The target is a PaaI family thioesterase from a Rhodocyclaceae bacterium.

Target sequence: MHLIRASMPVIEHGRTEIHVPHWDGVEQQHGFVHGGVVGMIADSAAGYAAMTVVPATASVLTVEYKMNLVAPADGEKLIARGSVLRPGRTLIVTRAEVFAVTDTRETLCALMQQTIMVMHGKAEK

Starting minibinder sequence: MRFEVLDDDGNVIITVDVEAIDGNPEFVSVTVKVVAPEEFPGTPEELRMLMNGGFAFAVREFDRANQ

A model of the two together, with the target as the first chain:
Amino acid sequence: MHLIRASMPVIEHGRTEIHVPHWDGVEQQHGFVHGGVVGMIADSAAGYAAMTVVPATASVLTVEYKMNLVAPADGEKLIARGSVLRPGRTLIVTRAEVFAVTDTRETLCALMQQTIMVMHGKAEK
Amino acid sequence: MRFEVLDDDGNVIITVDVEAIDGNPEFVSVTVKVVAPEEFPGTPEELRMLMNGGFAFAVREFDRANQ
Repeated sequence: MHLIRASMPVIEHGRTEIHVPHWDGVEQQHGFVHGGVVGMIADSAAGYAAMTVVPATASVLTVEYKMNLVAPADGEKLIARGSVLRPGRTLIVTRAEVFAVTDTRETLCALMQQTIMVMHGKAEK
Repeated sequence: MRFEVLDDDGNVIITVDVEAIDGNPEFVSVTVKVVAPEEFPGTPEELRMLMNGGFAFAVREFDRANQ
């Protein structure tokens, strides 16, 4: 997260937001944010959202996701919003939405659904 | 297009599939799957880093192929 200057200003039960400013280290050759960064912040937002609904003694492991990249990541910053769609003792389903932000306008550029396995007895710390 | 992340023994641990949405290469569907998550010898964070790396590589190669 530090290498891309990401911050996580929202952490709620089953819901997170990750913000990444647009700067040279995250750009690809056409001035848009690199698709790999979009994927990373979506995965992180959904993963952290899942962590908010599991016991402190558990950890989470992403086992699959599908992401649709539907617009260029073109803006002053990106916001990834992660949410838990289905909590569970062994399996959690999450969603992440990534928006490109300019001034007050947000444009959806990626949408992800993620399947997460809960690992009991292994805390991430 | 299908990409595979291998371990040191050549076993597939992650698959990444990239396809154009409705035939338009500007919009892509990416599916990332862990083959045998219980058999991965590293930490969950190490696996996440490999998945994110595989995702980034696959999207970059898909874009290159469609220039």

All structures and outcomes here are computed predictions about the interface, not measurements.

## Variant 1

Is binding preserved, improved, or reduced following the binder mutations S29Y, T31I, V32L and F55D?

Prediction: Greatly reduced, so the starting design stays.

The binder's third strand originally pairs with a target strand, while its helix rests F55 against target G36, G39, Y65 and M67. The variant has no reliable placement. Burying aspartate's charge in that largely nonpolar patch is a likely cause, though the three strand mutations may contribute.

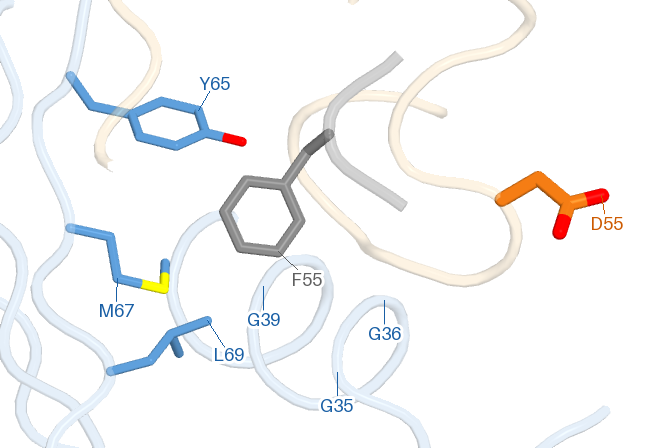
F55D, overlaid on the earlier pose near target G36, G39, Y65 and M67, with the old side chain gray, the new one orange and target residues blue. Each close-up shows one of several predicted models, with close polar atoms joined by dashes; some don't hold up in repeat predictions, and the text doesn't count them.

## Variant 2

G23D, F27A, V28S and K33P: good idea or bad idea for binding?

Prediction: Bad idea; modelled binding drops sharply.

Binder strand positions 27, 28 and 33 give up their packing against target V70, L69 and E64, respectively, although S28 keeps its backbone hydrogen bond. Proline also tends to distort strands. Binder loop position 23 has no lasting contact either way.

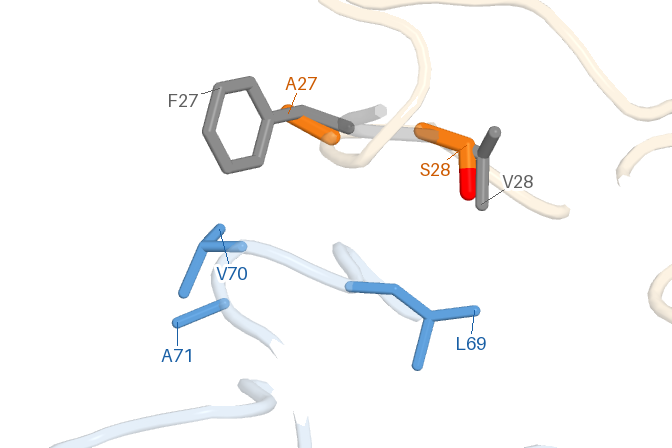
V28S and F27A beside target L69, V70 and A71.

## Variant 3

How would you classify binding after I21L, V28M, K33S and A56E: increased, decreased, or unchanged?

Prediction: Decreased.

Binder loop residue 21 leaves target N68, and the short S33 only grazes target E64, while M28 keeps valine's contacts. On the binder helix, E56 brings a charge against target G36. Either the lost packing or that charge could be responsible.

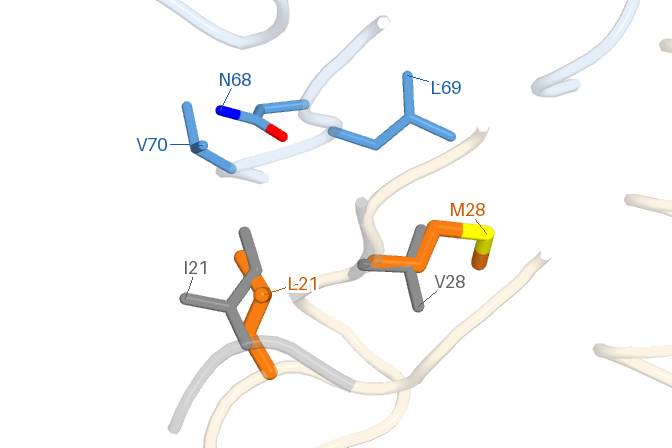
V28M and I21L near target N68, L69 and V70.

## Variant 4

Do S29H and T31I preserve, improve, or reduce binding?

Prediction: They reduce it.

Both new strand side chains lean on target K66, but the hydrogen bond from binder S29 to target N68 disappears. Extra bulk beside a flexible lysine seems a poor trade for that polar contact.

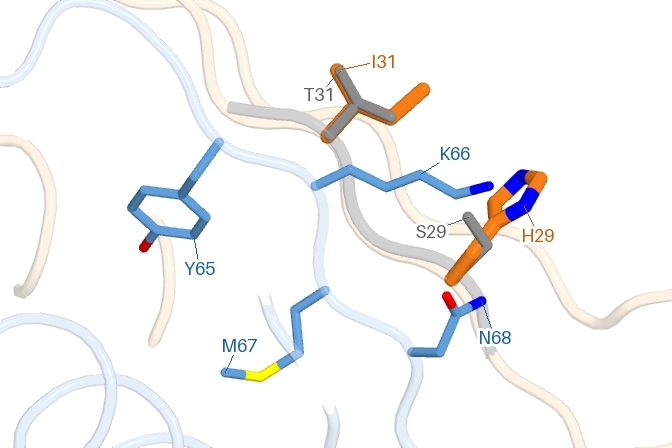
S29H and T31I across from target K66 and N68.

## Variant 5

Are F27S, V28S, K33S and A56D a good or bad idea for binding?

Prediction: A bad idea; expected affinity falls.

The serines shed packing against target V70, L69 and E64, and helix residue D56 meets target G36. The binder slips: its V30 pairs with target L69 instead of M67, and its V32 releases target Y65. The original side chains may help keep the strands aligned.

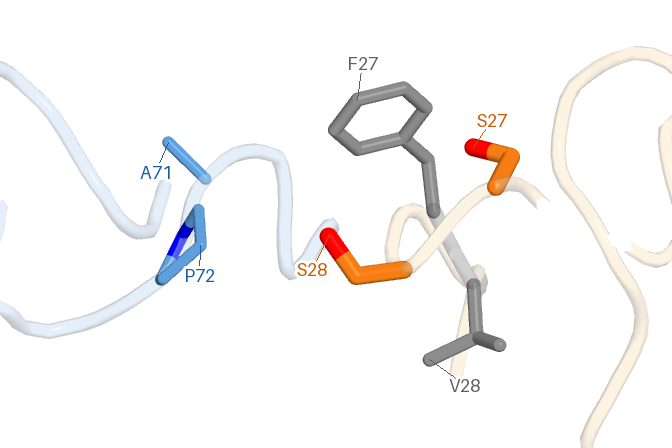
F27S and V28S near target A71 and P72, with the old binder overlaid on the new pose.

## Variant 6

Is binding increased, decreased, or unchanged with I21Y, V30E, V34W and M51D?

Prediction: Greatly decreased.

No dependable pose emerges. Originally, binder V30 and V34 pair with target M67 and V63, and helix residue M51 covers target T62 and Y65. Two acids and a bulky tryptophan plausibly disrupt this seam, but their effects cannot be separated from each other or from the loop mutation.

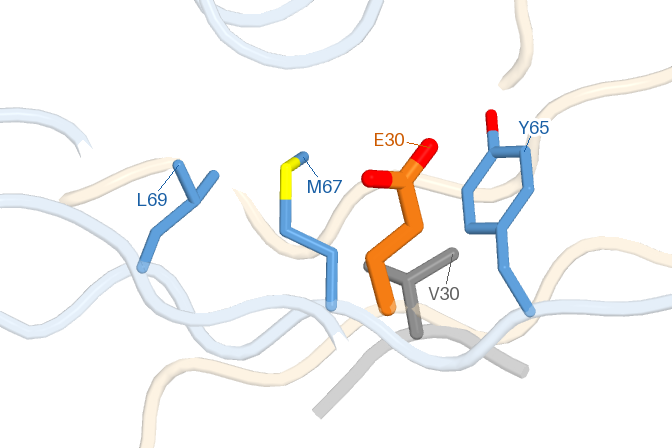
V30E with target Y65, M67 and L69.

## Variant 7

Following V30A, K33R, V34L and R60E, is binding preserved, improved, or reduced?

Prediction: Improved. All four mutations carry forward into the best design so far.

On the binder strand, R33 adds a salt bridge to target E64, while A30 and L34 keep their backbone bonds to target M67 and V63. On the binder helix, position 60 loses a faint contact with target H34, N52 gains a hydrogen bond to target D43, and M51 leaves target Y65. The new polar contacts may explain the gain, though no mutation is tested alone.

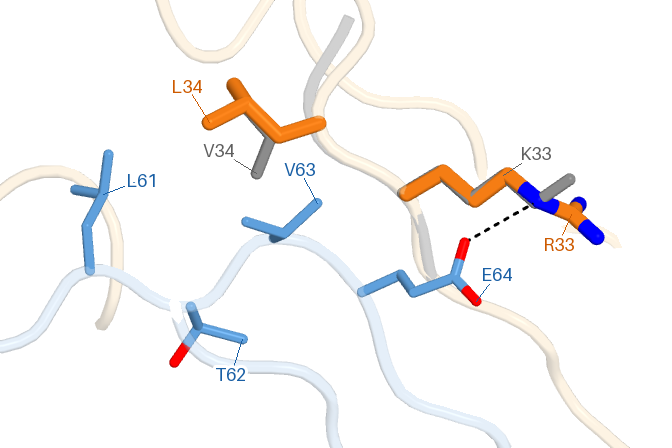
V34L and K33R beside target L61, V63 and E64.

## Variant 8

F27M, P37L, F55I and V59A: good idea or bad idea?

Prediction: Bad idea; computed binding falls far below the best design so far.

Binder helix positions 55 and 59 both lose target L69, as does the side chain of binder V28. Binder M27 lets go of target A71, and L37 of target V63. Although I55 finds new partners in target D43 and M112, they apparently cannot make up for the lost hydrophobic cover.

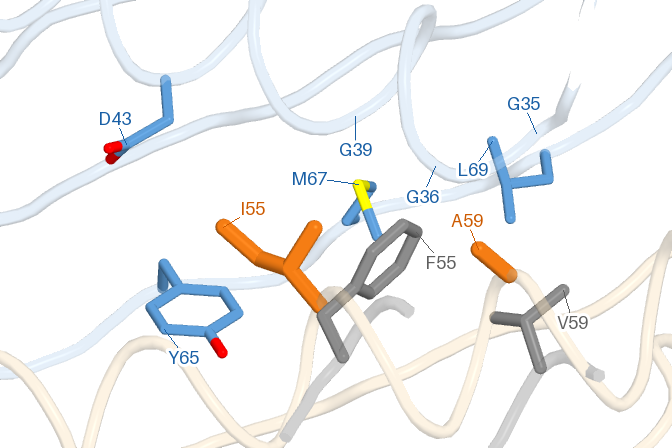
F55I and V59A among target G35, G39, D43, Y65, M67 and L69.

## Variant 9

Do F27L, V28S, A30R and L34M leave binding increased, decreased, or unchanged?

Prediction: Decreased.

The strand pairing slides by two residues: binder positions 30, 32 and 34 now bond to target L69, M67 and Y65 instead of M67, Y65 and V63. Binder L27 is left without a regular partner. Backbone bonds can form in either alignment, so side chains probably decide between them.

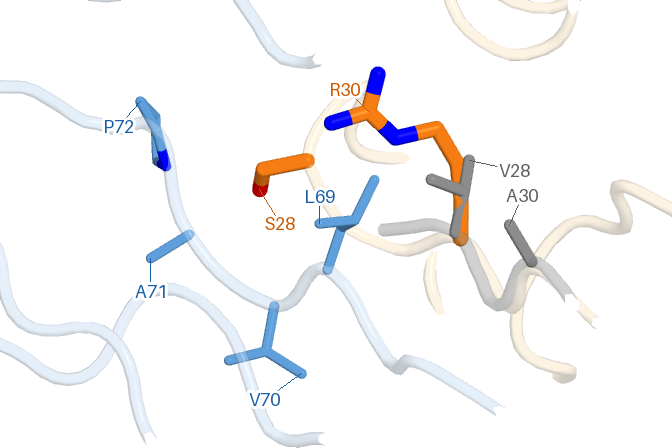
V28S and A30R near target L69 through P72, with the old binder overlaid on the new pose.

## Variant 10

Is binding preserved, improved, or reduced by A36D and L47A?

Prediction: Improved. Both mutations join the best design so far.

Binder loop position 36 has no consistent target contact before or after, and shortening helix residue 47 leaves it only brushing target L61. These contacts do not explain the gain.

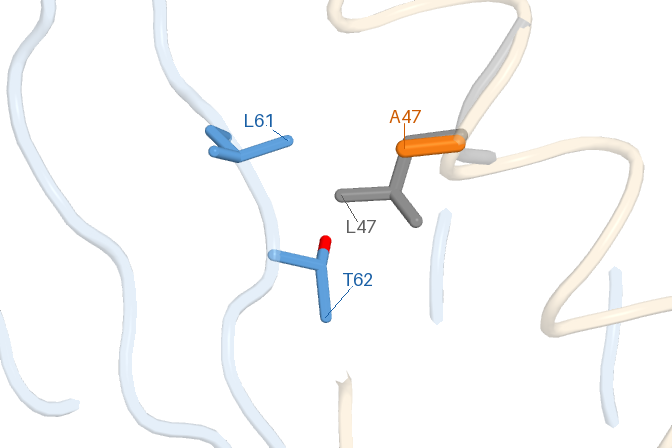
L47A beside target L61 and T62.

## Variant 11

Would I21R and E38T be a good or bad idea for binding?

Prediction: A bad idea; modelled binding weakens.

Both lie in binder loops. R21 settles against target N68, while position 38 trades a glancing contact with target M117 for one with K125. Binder F27 also loses target L69 and P72, an indirect cost that may outweigh the arginine's packing.

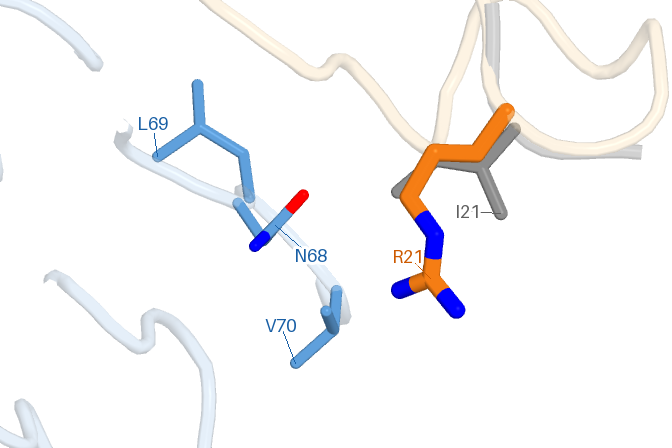
I21R near target N68, L69 and V70.

## Variant 12

Which describes binding after M51Q and N52R: increased, decreased, or unchanged?

Prediction: Essentially unchanged, and neither mutation is kept.

On the binder helix, Q51 adds a hydrogen bond to the backbone of target T62. R52 replaces hydrogen bonds to target D43 and Y65 with a salt bridge to D43 and a bond to S44. Meanwhile binder F55 loses target Y65 and L69, so the gains and losses may cancel.

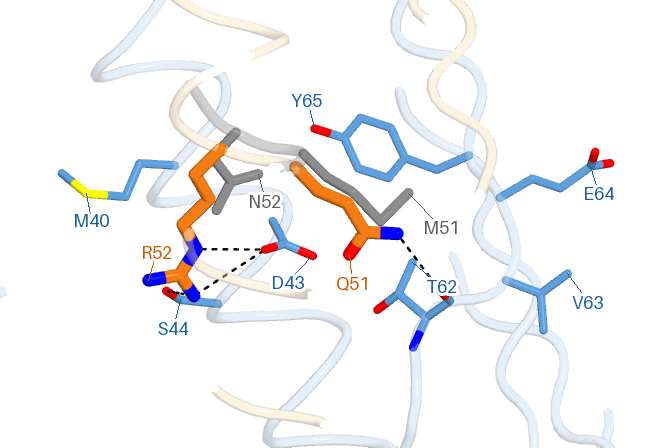
N52R and M51Q with target M40, D43, S44, T62 and Y65.

## Variant 13

With F27L and E60R, is binding preserved, improved, or reduced?

Prediction: Roughly preserved; the best design so far stays.

At binder strand position 27, leucine holds target V70 and A71 but loses L69 and P72, suggesting that a smaller hydrophobic group can suffice. Binder helix position 60 only skims target H34 with either charge.

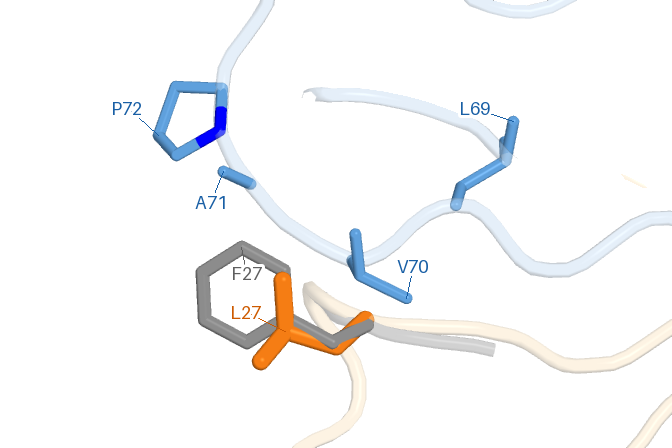
F27L beside target L69, V70, A71 and P72.

## Variant 14

P37G and N66H: good idea or bad idea for binding?

Prediction: Good idea; expected affinity rises, and both carry forward.

Binder loop residue 37 loosens its contact with target V63, and helix residue 66 still has no regular partner. Elsewhere, binder I21 and M51 regain target N68 and Y65, while F27 gives up target L69 and P72. Glycine's flexibility may let the interface settle, but the contacts do not establish a cause.

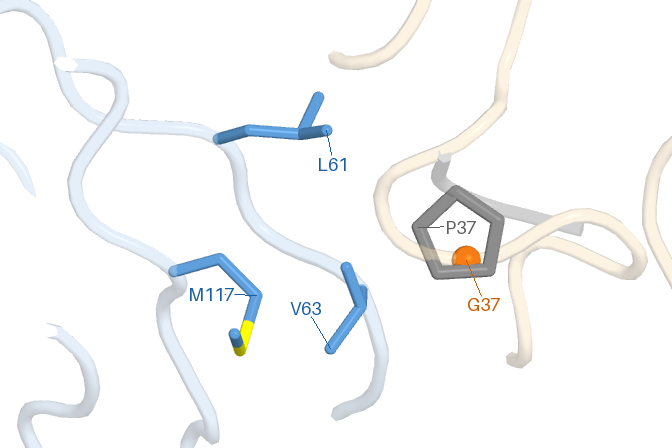
P37G near target L61, V63 and M117.

## Variant 15

Would you class binding with F27L and L34M as increased, decreased, or unchanged?

Prediction: Decreased.

Both strand positions keep their partners, yet binder I21 and P44 lose target N68 and L61. Since F27L is tolerated in variant 13, the more flexible M34 is the likelier cause, although the surrounding sequence differs.

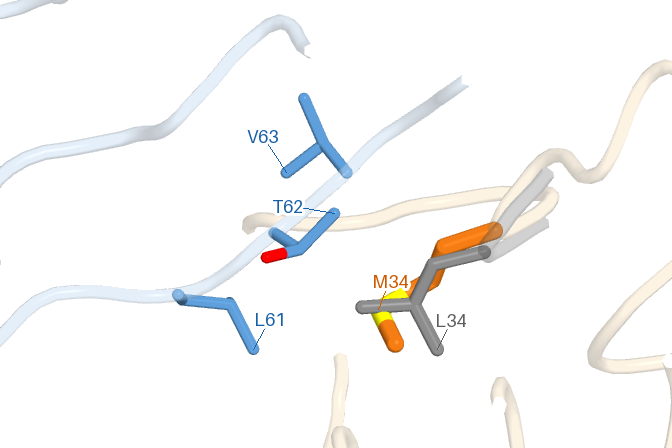
L34M against target L61, T62 and V63.

## Variant 16

Do I21L, V32I, L34F and A47V preserve, improve, or reduce binding?

Prediction: They reduce it greatly.

The strand's backbone bonds survive, but binder F34 loses target L61 as V47 picks it up, and L21 moves from target N68 to V70. Binder E38 leaves target M117, and N52 loses its bond to target Y65. Three enlarged side chains may crowd the space between binder strand and helix.

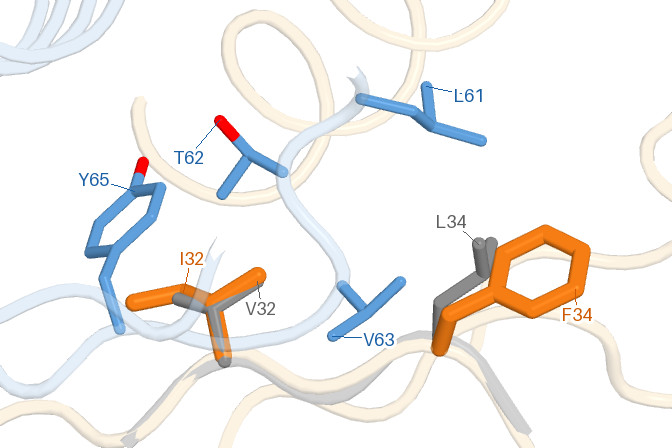
V32I and L34F beside target L61, V63 and Y65.

## Variant 17

Are F27W and E38K a good or bad idea for binding?

Prediction: A bad idea; computed binding drops steeply.

Binder W27 touches target V70 but not A71, and target N68 loses both binder I21 and S29. The larger ring may displace this end of the strand. Binder K38 still meets target M117 from its loop, though the reversed charge could also matter.

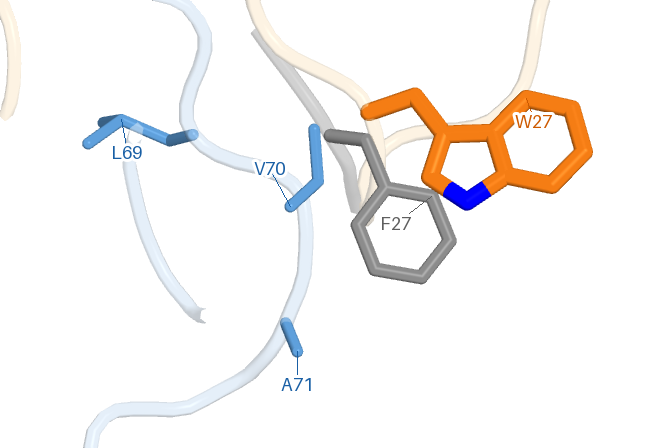
F27W beside target L69, V70 and A71.

## What the target wants

The best design overall is variant 14, predicted to bind far better than the start. It carries V30A, K33R, V34L, A36D, P37G, L47A, R60E and N66H.

Final sequence: MRFEVLDDDGNVIITVDVEAIDGNPEFVSATVRLVDGEEFPGTPEEARMLMNGGFAFAVEEFDRAHQ

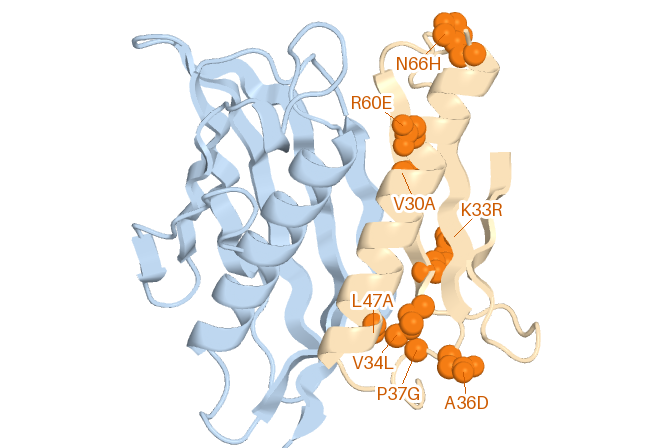
The final complex, with the target pale blue, the binder pale orange and side chains that differ from the start as orange spheres.

The predictions favor a binder strand whose positions 28, 30, 32 and 34 make backbone hydrogen bonds to target L69, M67, Y65 and V63. Small to medium hydrophobic side chains suit these positions: valine, alanine, valine and leucine in the final design. Alongside them, the favored choices are phenylalanine, or possibly leucine, at 27 against target V70 and A71, isoleucine at 21 and serine at 29 for target N68, and a long positive side chain at 33 near target E64.

On the binder helix, the models favor aromatic F55 over target G36, G39, Y65, M67 and L69, flanked by hydrophobic M51 and V59. Binder R48 and N52 supply a positive charge and hydrogen bonds for target D43. Small residues at binder positions 37 and 47 accompany predicted gains, so more contact is not always better.

The predictions argue against acids at binder positions 30, 51, 55 and 56, large rings at 34, tryptophan at 27, and stripping the strand's packing at 27, 28 and 33. Every variant combines mutations, so these preferences are inferences about individual positions.